A 63-residue minibinder against the S23 ribosomal protein from Dokdonia

The target is the S23 ribosomal protein from Dokdonia, or possibly one domain of it. The binding site is a helical surface with a hydrophobic middle and a polar, partly charged rim. Nothing here has been assayed: structures and effects on binding are all model predictions.

Target sequence: MKIVQEPQFKQSFDMKRHALYNEAMDLFTLSRKLSNGNLQHSILNCPSEKELATNLSEFISHTALSLPMSIAEAAVTADYSKKLYFQKHIEERVSQLSKLCKKLEVLYRNRCHSVQQLAHKAHKLEAGFKKWSLQLTSQN

Starting binder: MSLEEELKRHGKSPENFTAVLKDLAERATIEELKDMIEIIKKNGFSPENIKVLEDVLKEKEGQ

Predicted starting complex, target first:
């Protein structure tokens, strides 16, 4: 017997926010695939670069995991000041994520397709989120 | 501050945090979900949240 629950996200979600939430989910999934086997060790020159790539990949995954949770909370929060707080938090995390992905691209000398794909997806999410943020602040 | 603590400070309720984890697990393949369970155990997530992912894994594997 399954526990009877009402899924909060299905009842509360705005379709537009669903797109950003889904993009953040996809980004996290892609970051995990990279960490689990798509890092191309042959491009890196030495053990210290390989260690840095692993650490950056882990930071990217941890940062990416925070985004769908923050987006979901921003979507369902009725308190406008908390919504703006989550919005700023998401902006900071997405910017950090883009910087981490850029560092990883530079480390791979722009020669790793999987890293380029991840960085592109992070940039796309950042752009989409900035658009969403402008819609909220234009209420004045 | 740990990742779980940071995420919980910004969530309105533990149910929201758990619901997102469950959604991530439901989208994942069996192999991806096993990886996620390792990650959250390594990062000290609560036993309740680990169980949520383990229950989804059981569902995917046999049901």
């Amino acid at each position: 017997m399954k526990i009877v629950q009402e899924p909060q996200f299905k009842q509360s979600f705005d379709m537009k926010r669903h797109a950003l939430y889904n993009e953040a989910m996809d980004l996290f999934t892609l970051s995990r695939k990279l960490s689990n086997g798509n890092l191309q060790h042959s491009i890196l020159n030495c053990p210290s670069e390989k260690e840095l790539a692993t650490n950056l990949s882990e930071f990217i995954s941890h940062t990416a995991l925070s985004l769908p949770m923050s987006i979901a909370e921003a979507a369902v929060t009725a308190d406008y000041s908390k919504k703006l707080y989550f919005q700023k938090h998401i902006e900071e995390r997405v910017s950090q994520l883009s910087k981490l992905c850029k560092k990883l691209e530079v480390l791979y000398r722009n020669r790793c397709h999987s890293v380029q794909q991840l960085a592109h997806k992070a940039h796309k999410l950042e752009a989409g989120f900035k658009k969403w943020s402008l819609q909220l602040t234009s209420q004045n | 501050m740990s990742l779980e603590e940071e995420l919980k400070r910004h969530g309105k309720s533990p149910e929201n945090f758990t619901a997102v984890l469950k959604d991530l697990a439901e989208r994942a393949t069996i192999e991806e979900l096993k990886d996620m369970i390792e990650i959250i155990k390594k990062n000290g997530f609560s036993p309740e949240n680990i169980k949520v992912l383990e229950d989804v894994l059981k569902e995917k594997e046999g049901q």

The middle of the site includes target M25, F28, L65 and M69, and the rim includes target Y21, N22, R32, N36, E73 and R93. The starting binder covers much of the middle with L7 from helix 1, F17, V20, L21 and L24 from helix 2, and M36 from helix 3. Each round mutates the incumbent, meaning the best design so far, and is judged against it.

1. I39F, in binder helix 3, is predicted to bind far better than the starting design. The isoleucine rests only against target R32, whereas the phenylalanine also reaches target F28, S61 and H62. The likely benefit is that a hydrophobic side chain now covers more of this patch. Elsewhere, binder H10 gains a hydrogen bond to target H89 and binder K12 settles against target M69 and S70, while binder E6 loses its salt bridge to target R93. I39F is carried forward.

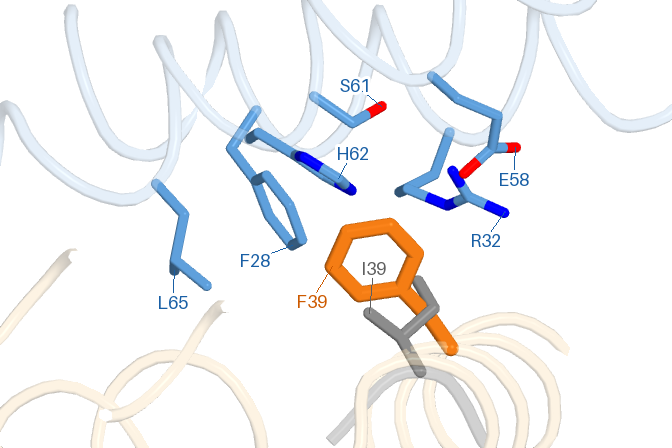
I39F near target F28, R32, S61 and H62, with the old side chain in gray, the new one in orange and target residues in blue. Here and below, any dashes link polar atoms that lie close in one sampled model; the text follows the consensus of the predictions, so the two can differ.

2. A19I, in helix 2, makes the binder hold the target no differently in the model. Neither side chain keeps a consistent contact, so the added hydrophobic bulk seems to have nothing to bury against. Binder F39 loses its contact with target H62, and the incumbent stays.

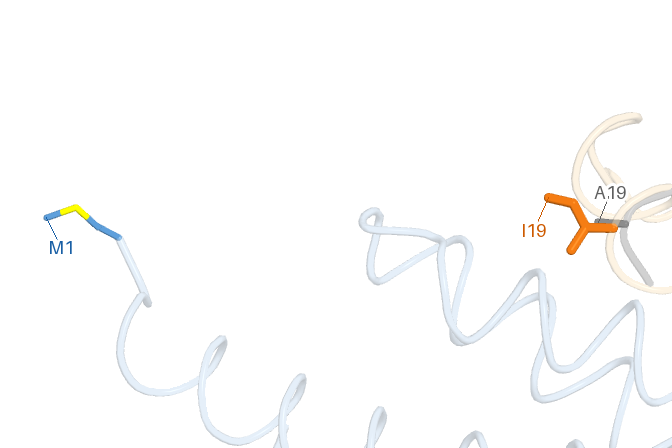
A19I, with target M1 drawn.

3. F39Y leaves predicted binding about the same. Tyrosine lies against target F28, R32, S61 and H62 just as phenylalanine does, which suggests that the ring does the work and the hydroxyl is simply tolerated. The binder keeps F39.

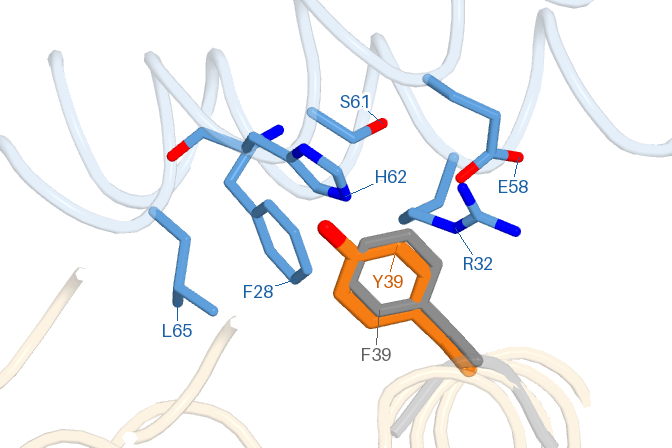
F39Y beside target F28, R32, S61 and H62.

4. One would expect the R27L variant to bind far more weakly than the incumbent. The arginine, in helix 2, hydrogen-bonds to target N22 and lies along target M25. With leucine, the model cannot place the binder reliably. Leucine is shorter and has no side-chain hydrogen-bond donor, so losing the link to the rim is a plausible cause. R27 stays.

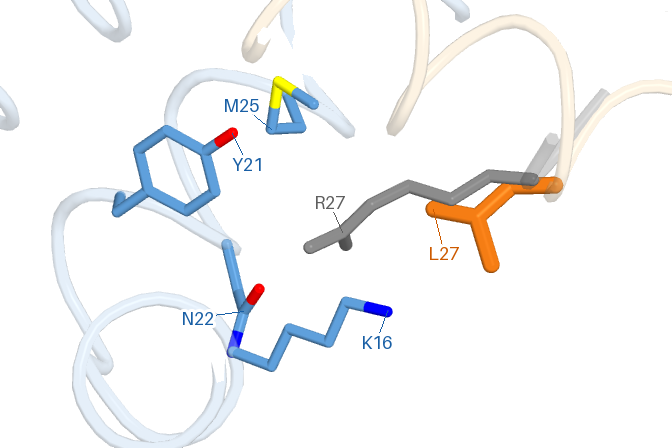
R27L laid onto the earlier design's pose, near target Y21, N22 and M25.

5. A19M is predicted to preserve affinity. Alanine has no lasting partner, and the longer methionine only grazes target S12. Other contacts trade off: binder E6 regains its salt bridge to target R93, for example, while binder K12 leaves target M69. The incumbent is unchanged.

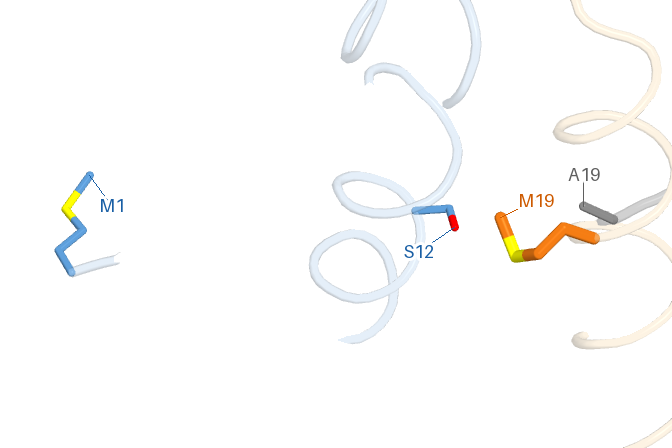
A19M with target M1 and S12.

6. In the E6Y variant, modelled recognition of the target is far poorer. This helix 1 glutamate has no persistent target contact in the incumbent, yet the tyrosine variant has no trustworthy binding pose. The contacts do not explain the loss, and the mutation is dropped.

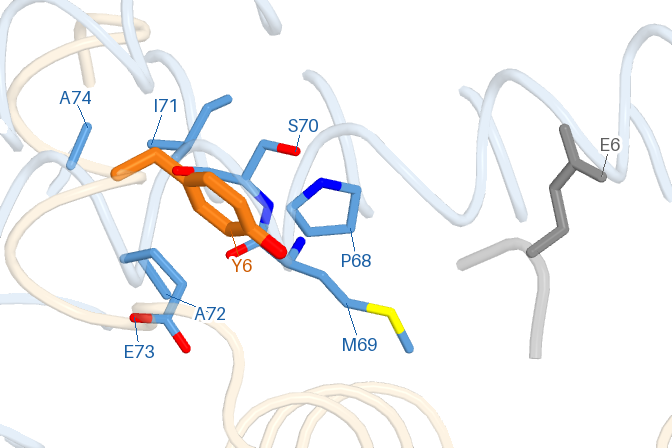
E6Y superimposed on the earlier design's pose, with the target stretch from P68 to A74.

7. H10Y with F39L comes out about equivalent to the incumbent in predicted binding. In helix 1, histidine's hydrogen bond and packing with target H89 give way to tyrosine contacts with target S66, M69 and S70, including a hydrogen bond to S70. Leucine at binder position 39 keeps target F28, R32 and H62 but not S61. The whole pose shifts, bringing the binder's N-terminus onto target R93 and breaking the backbone hydrogen bond from binder S13 to target E73. The mutations could each be neutral or could offset one another, and neither is kept.

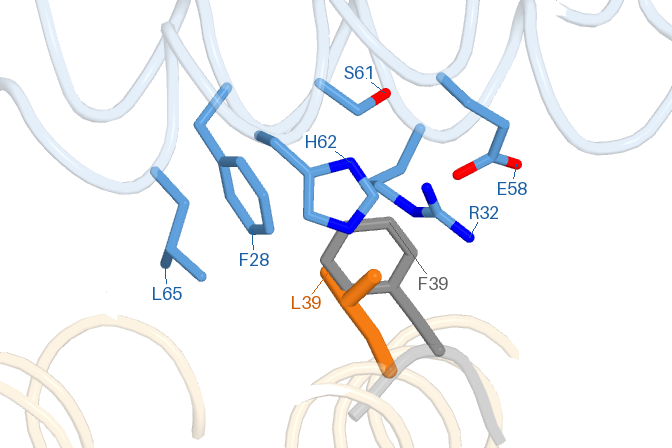
F39L among target F28, R32, S61 and H62.

8. L3Q, in helix 1, makes no real difference to how the binder is expected to bind. Leucine leans on target H62, while the more polar glutamine finds no regular partner. Binder H10 also lets go of target H89, and binder K12 of target M69, so these contacts appear dispensable here. The incumbent stays.

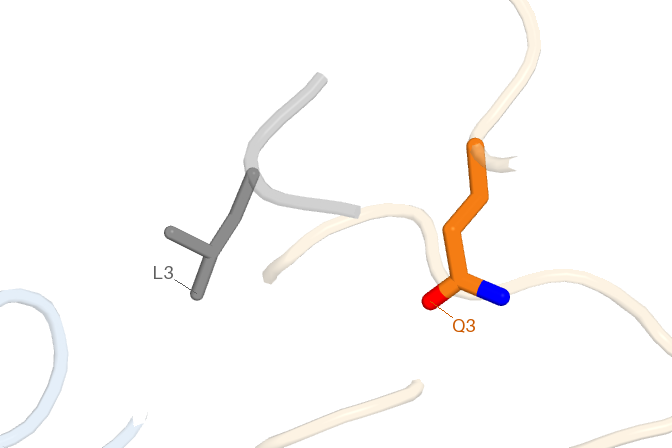
L3Q with the old binder laid onto the new pose and no target residue close enough to draw.

9. S13H leaves computed binding strength essentially unchanged. In the loop after helix 1, serine hydrogen-bonds through its backbone to target E73, and histidine rests against that residue instead. Binder K12 also loses its packing with target M69 and S70. The loop seems to tolerate more than one arrangement, and S13 is retained.

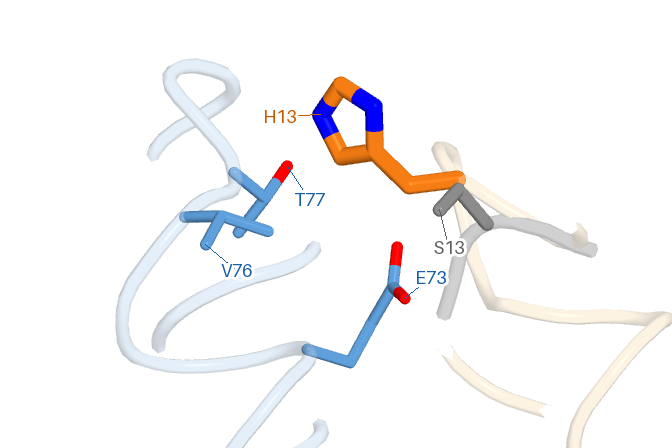
S13H near target E73, V76 and T77, with the old binder laid onto the new pose.

10. One would expect the variant carrying K12N and R27S to bind far more weakly than the incumbent. The loop lysine touches target M69, S70 and E73 and hydrogen-bonds to S70, while the arginine holds target N22 and M25. With both replaced, no dependable pose emerges. Round 4 makes the loss of arginine the likelier cause, though this pair cannot separate the two. Both mutations are dropped.

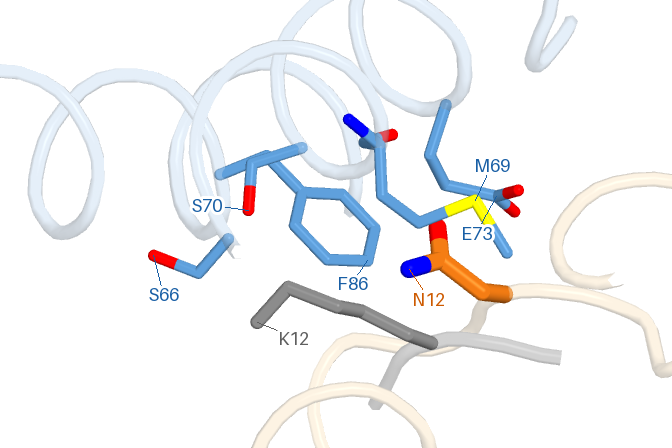
K12N with target M69, S70, E73 and F86.

11. D23G with L24Y, both in helix 2, is predicted to reduce affinity. Glycine gives up the aspartate's hydrogen bond to target Y21 and its packing with target Y21 and M25. Tyrosine keeps the leucine's contacts with target M25 and F28 and adds a hydrogen bond to target T29. Binder R27 leaves target M25 and gains a salt bridge to target D26. The lost contacts and glycine's poor helix propensity may outweigh the new bonds, but neither mutation is tested alone. The incumbent stays.

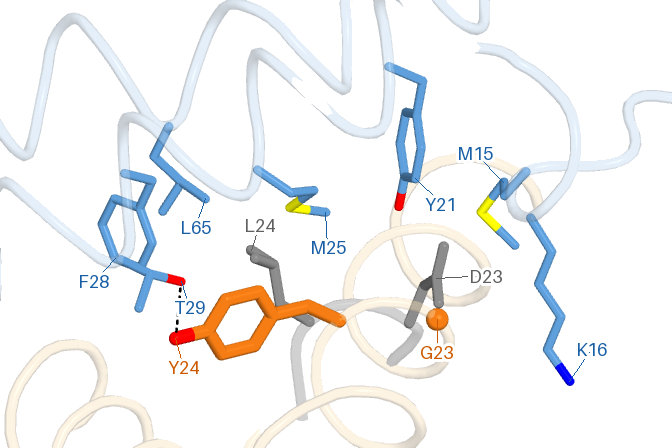
L24Y and D23G near target Y21, M25, F28 and T29.

12. In the D35H variant, predicted recognition is far poorer. The helix 3 aspartate packs against target R32, forms a salt bridge with it and hydrogen-bonds to target N36. With histidine, the model settles on no convincing complex. A bulkier, mostly neutral ring probably cannot stand in for a carboxylate paired with arginine. D35 is retained.

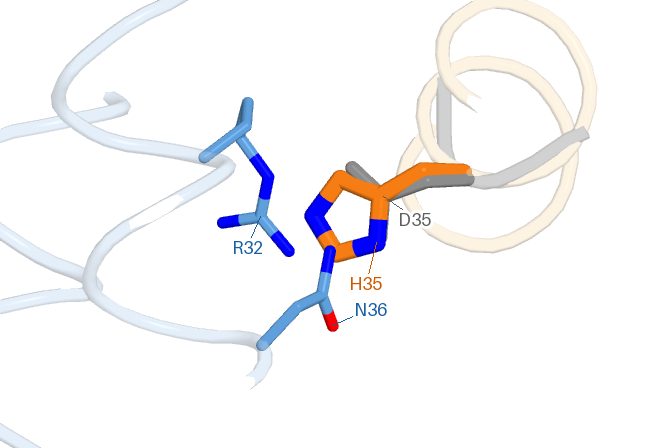
D35H laid onto the earlier design's pose, beside target R32 and N36.

13. F17I with M36L comes out better than the incumbent in predicted binding. Both positions keep their partners: 17, in helix 2, sits on target M69, and 36, in helix 3, on target F28. Binder L7 loses target L65, and binder H10 loses its hydrogen bond to target H89. The branched side chains may fit the hydrophobic middle more neatly, but the contacts do not show why the pair helps or which member matters. Both are carried forward alongside I39F.

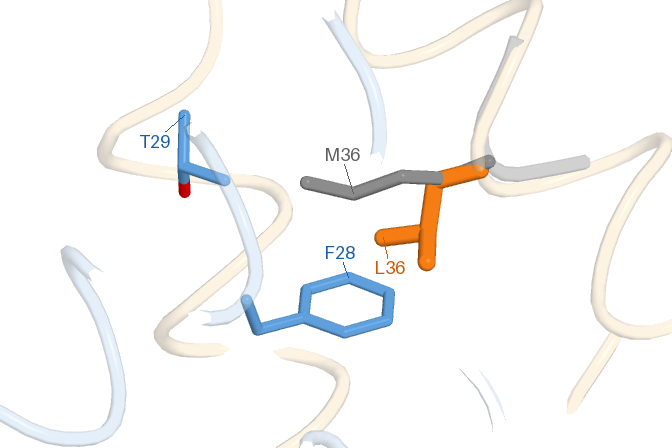
M36L next to target F28 and T29.

14. G62K makes the binder no tighter or looser in the model. This position, at the end of helix 4, has no sustained target contact with either residue. A salt bridge appears between binder K42 and target E58 without evident benefit, and the mutation is left out.

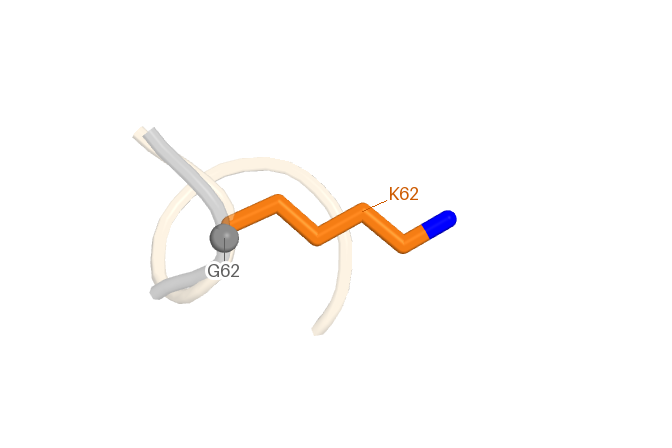
G62K, with no target residue near enough to be drawn.

15. K12N with F45L leaves predicted binding much the same. In this incumbent, the lysine contacts target M69, S70, E73 and F86 and hydrogen-bonds to target S70 and H89. Asparagine keeps target E73 and bonds to the backbone of target M69. In a later loop, leucine loses the phenylalanine's contact with target L65. Neither mutation is kept. Tolerance of K12N here points further toward R27S as the problem in round 10, although the background differs.

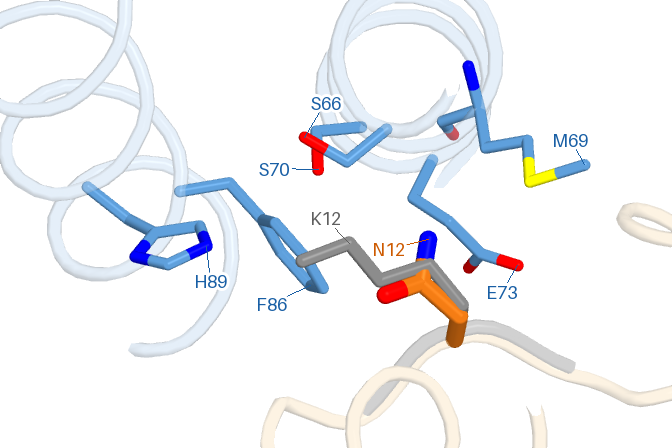
K12N among target M69, S70, E73, F86 and H89.

16. One would expect the K12V variant to bind more tightly than the incumbent. Valine gives up the lysine's hydrogen bonds but stays against target M69, E73 and F86. A compact nonpolar group may suit the methionine and phenylalanine there, without the cost of partly burying a charge. Binder L3 also gains target L65, while binder N16 loses its packing with target E73. K12V joins the incumbent.

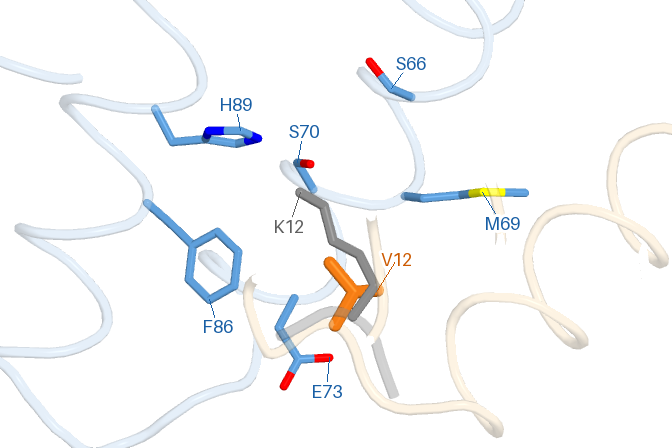
K12V among target M69, S70, E73, F86 and H89.

17. H10L is predicted to preserve affinity. Histidine hydrogen-bonds to target Y85 and rests on target H89, and leucine keeps only the latter contact. That hydrogen bond apparently adds little on balance. The incumbent stays.

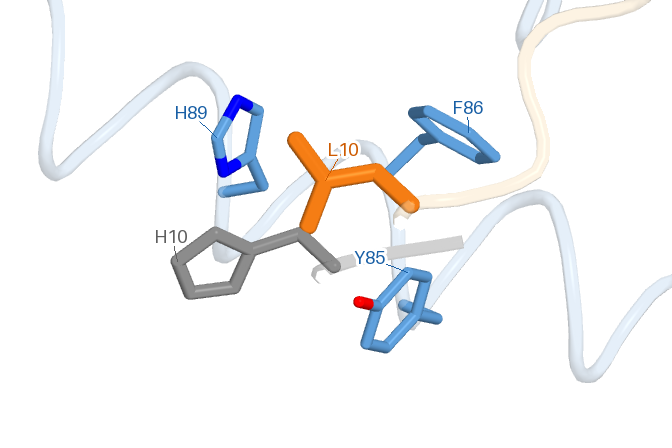
H10L near target Y85, F86 and H89.

18. In the E6D variant, modelled recognition is intact. Binder E6 forms a salt bridge with target R93 in this incumbent, and the shorter aspartate keeps it. Either acid seems able to reach, and E6 is retained.

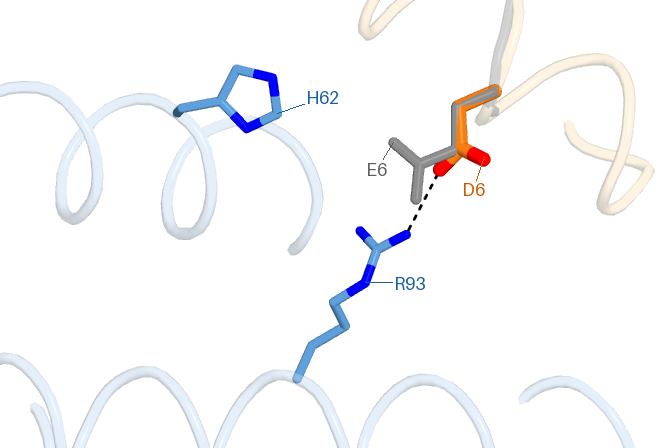
E6D with target H62 and R93.

The best design in the series is the round 16 variant, carrying K12V, F17I, M36L and I39F. It is predicted to bind far better than the start, and its interface is modelled with confidence.

Final binder: MSLEEELKRHGVSPENITAVLKDLAERATIEELKDLIEFIKKNGFSPENIKVLEDVLKEKEGQ

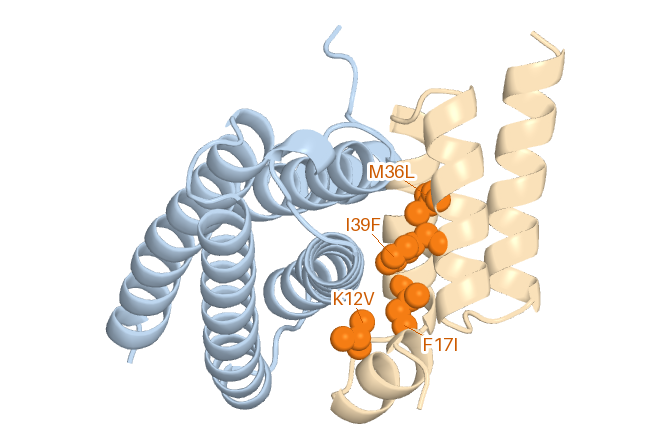
The whole final complex, with the target in pale blue, the binder in pale orange and side chains that differ from the start as orange spheres.

The predictions favor broad hydrophobic cover of the middle of the site. Binder position 39 wants a side chain that reaches target F28 as well as R32: phenylalanine and tyrosine do about equally well, and leucine is seen to match them only alongside H10Y. Valine is preferred to lysine at binder position 12, against target M69 and F86, and binder I17 and L36 are favored as a pair. Binder L7, V20, L21 and L24 complete the nonpolar face, though none is varied alone.

At the rim, the predictions favor keeping binder R27 against target N22 and M25, binder D35 against target R32 and N36, and probably binder D23 against target Y21. Either acid serves at binder position 6, opposite target R93. The mutations to avoid are E6Y, R27L and D35H, along with the pairs K12N with R27S and D23G with L24Y. The substitutions tried at binder positions 3, 10, 13, 19 and 62 change predicted binding little, so those positions look the most forgiving.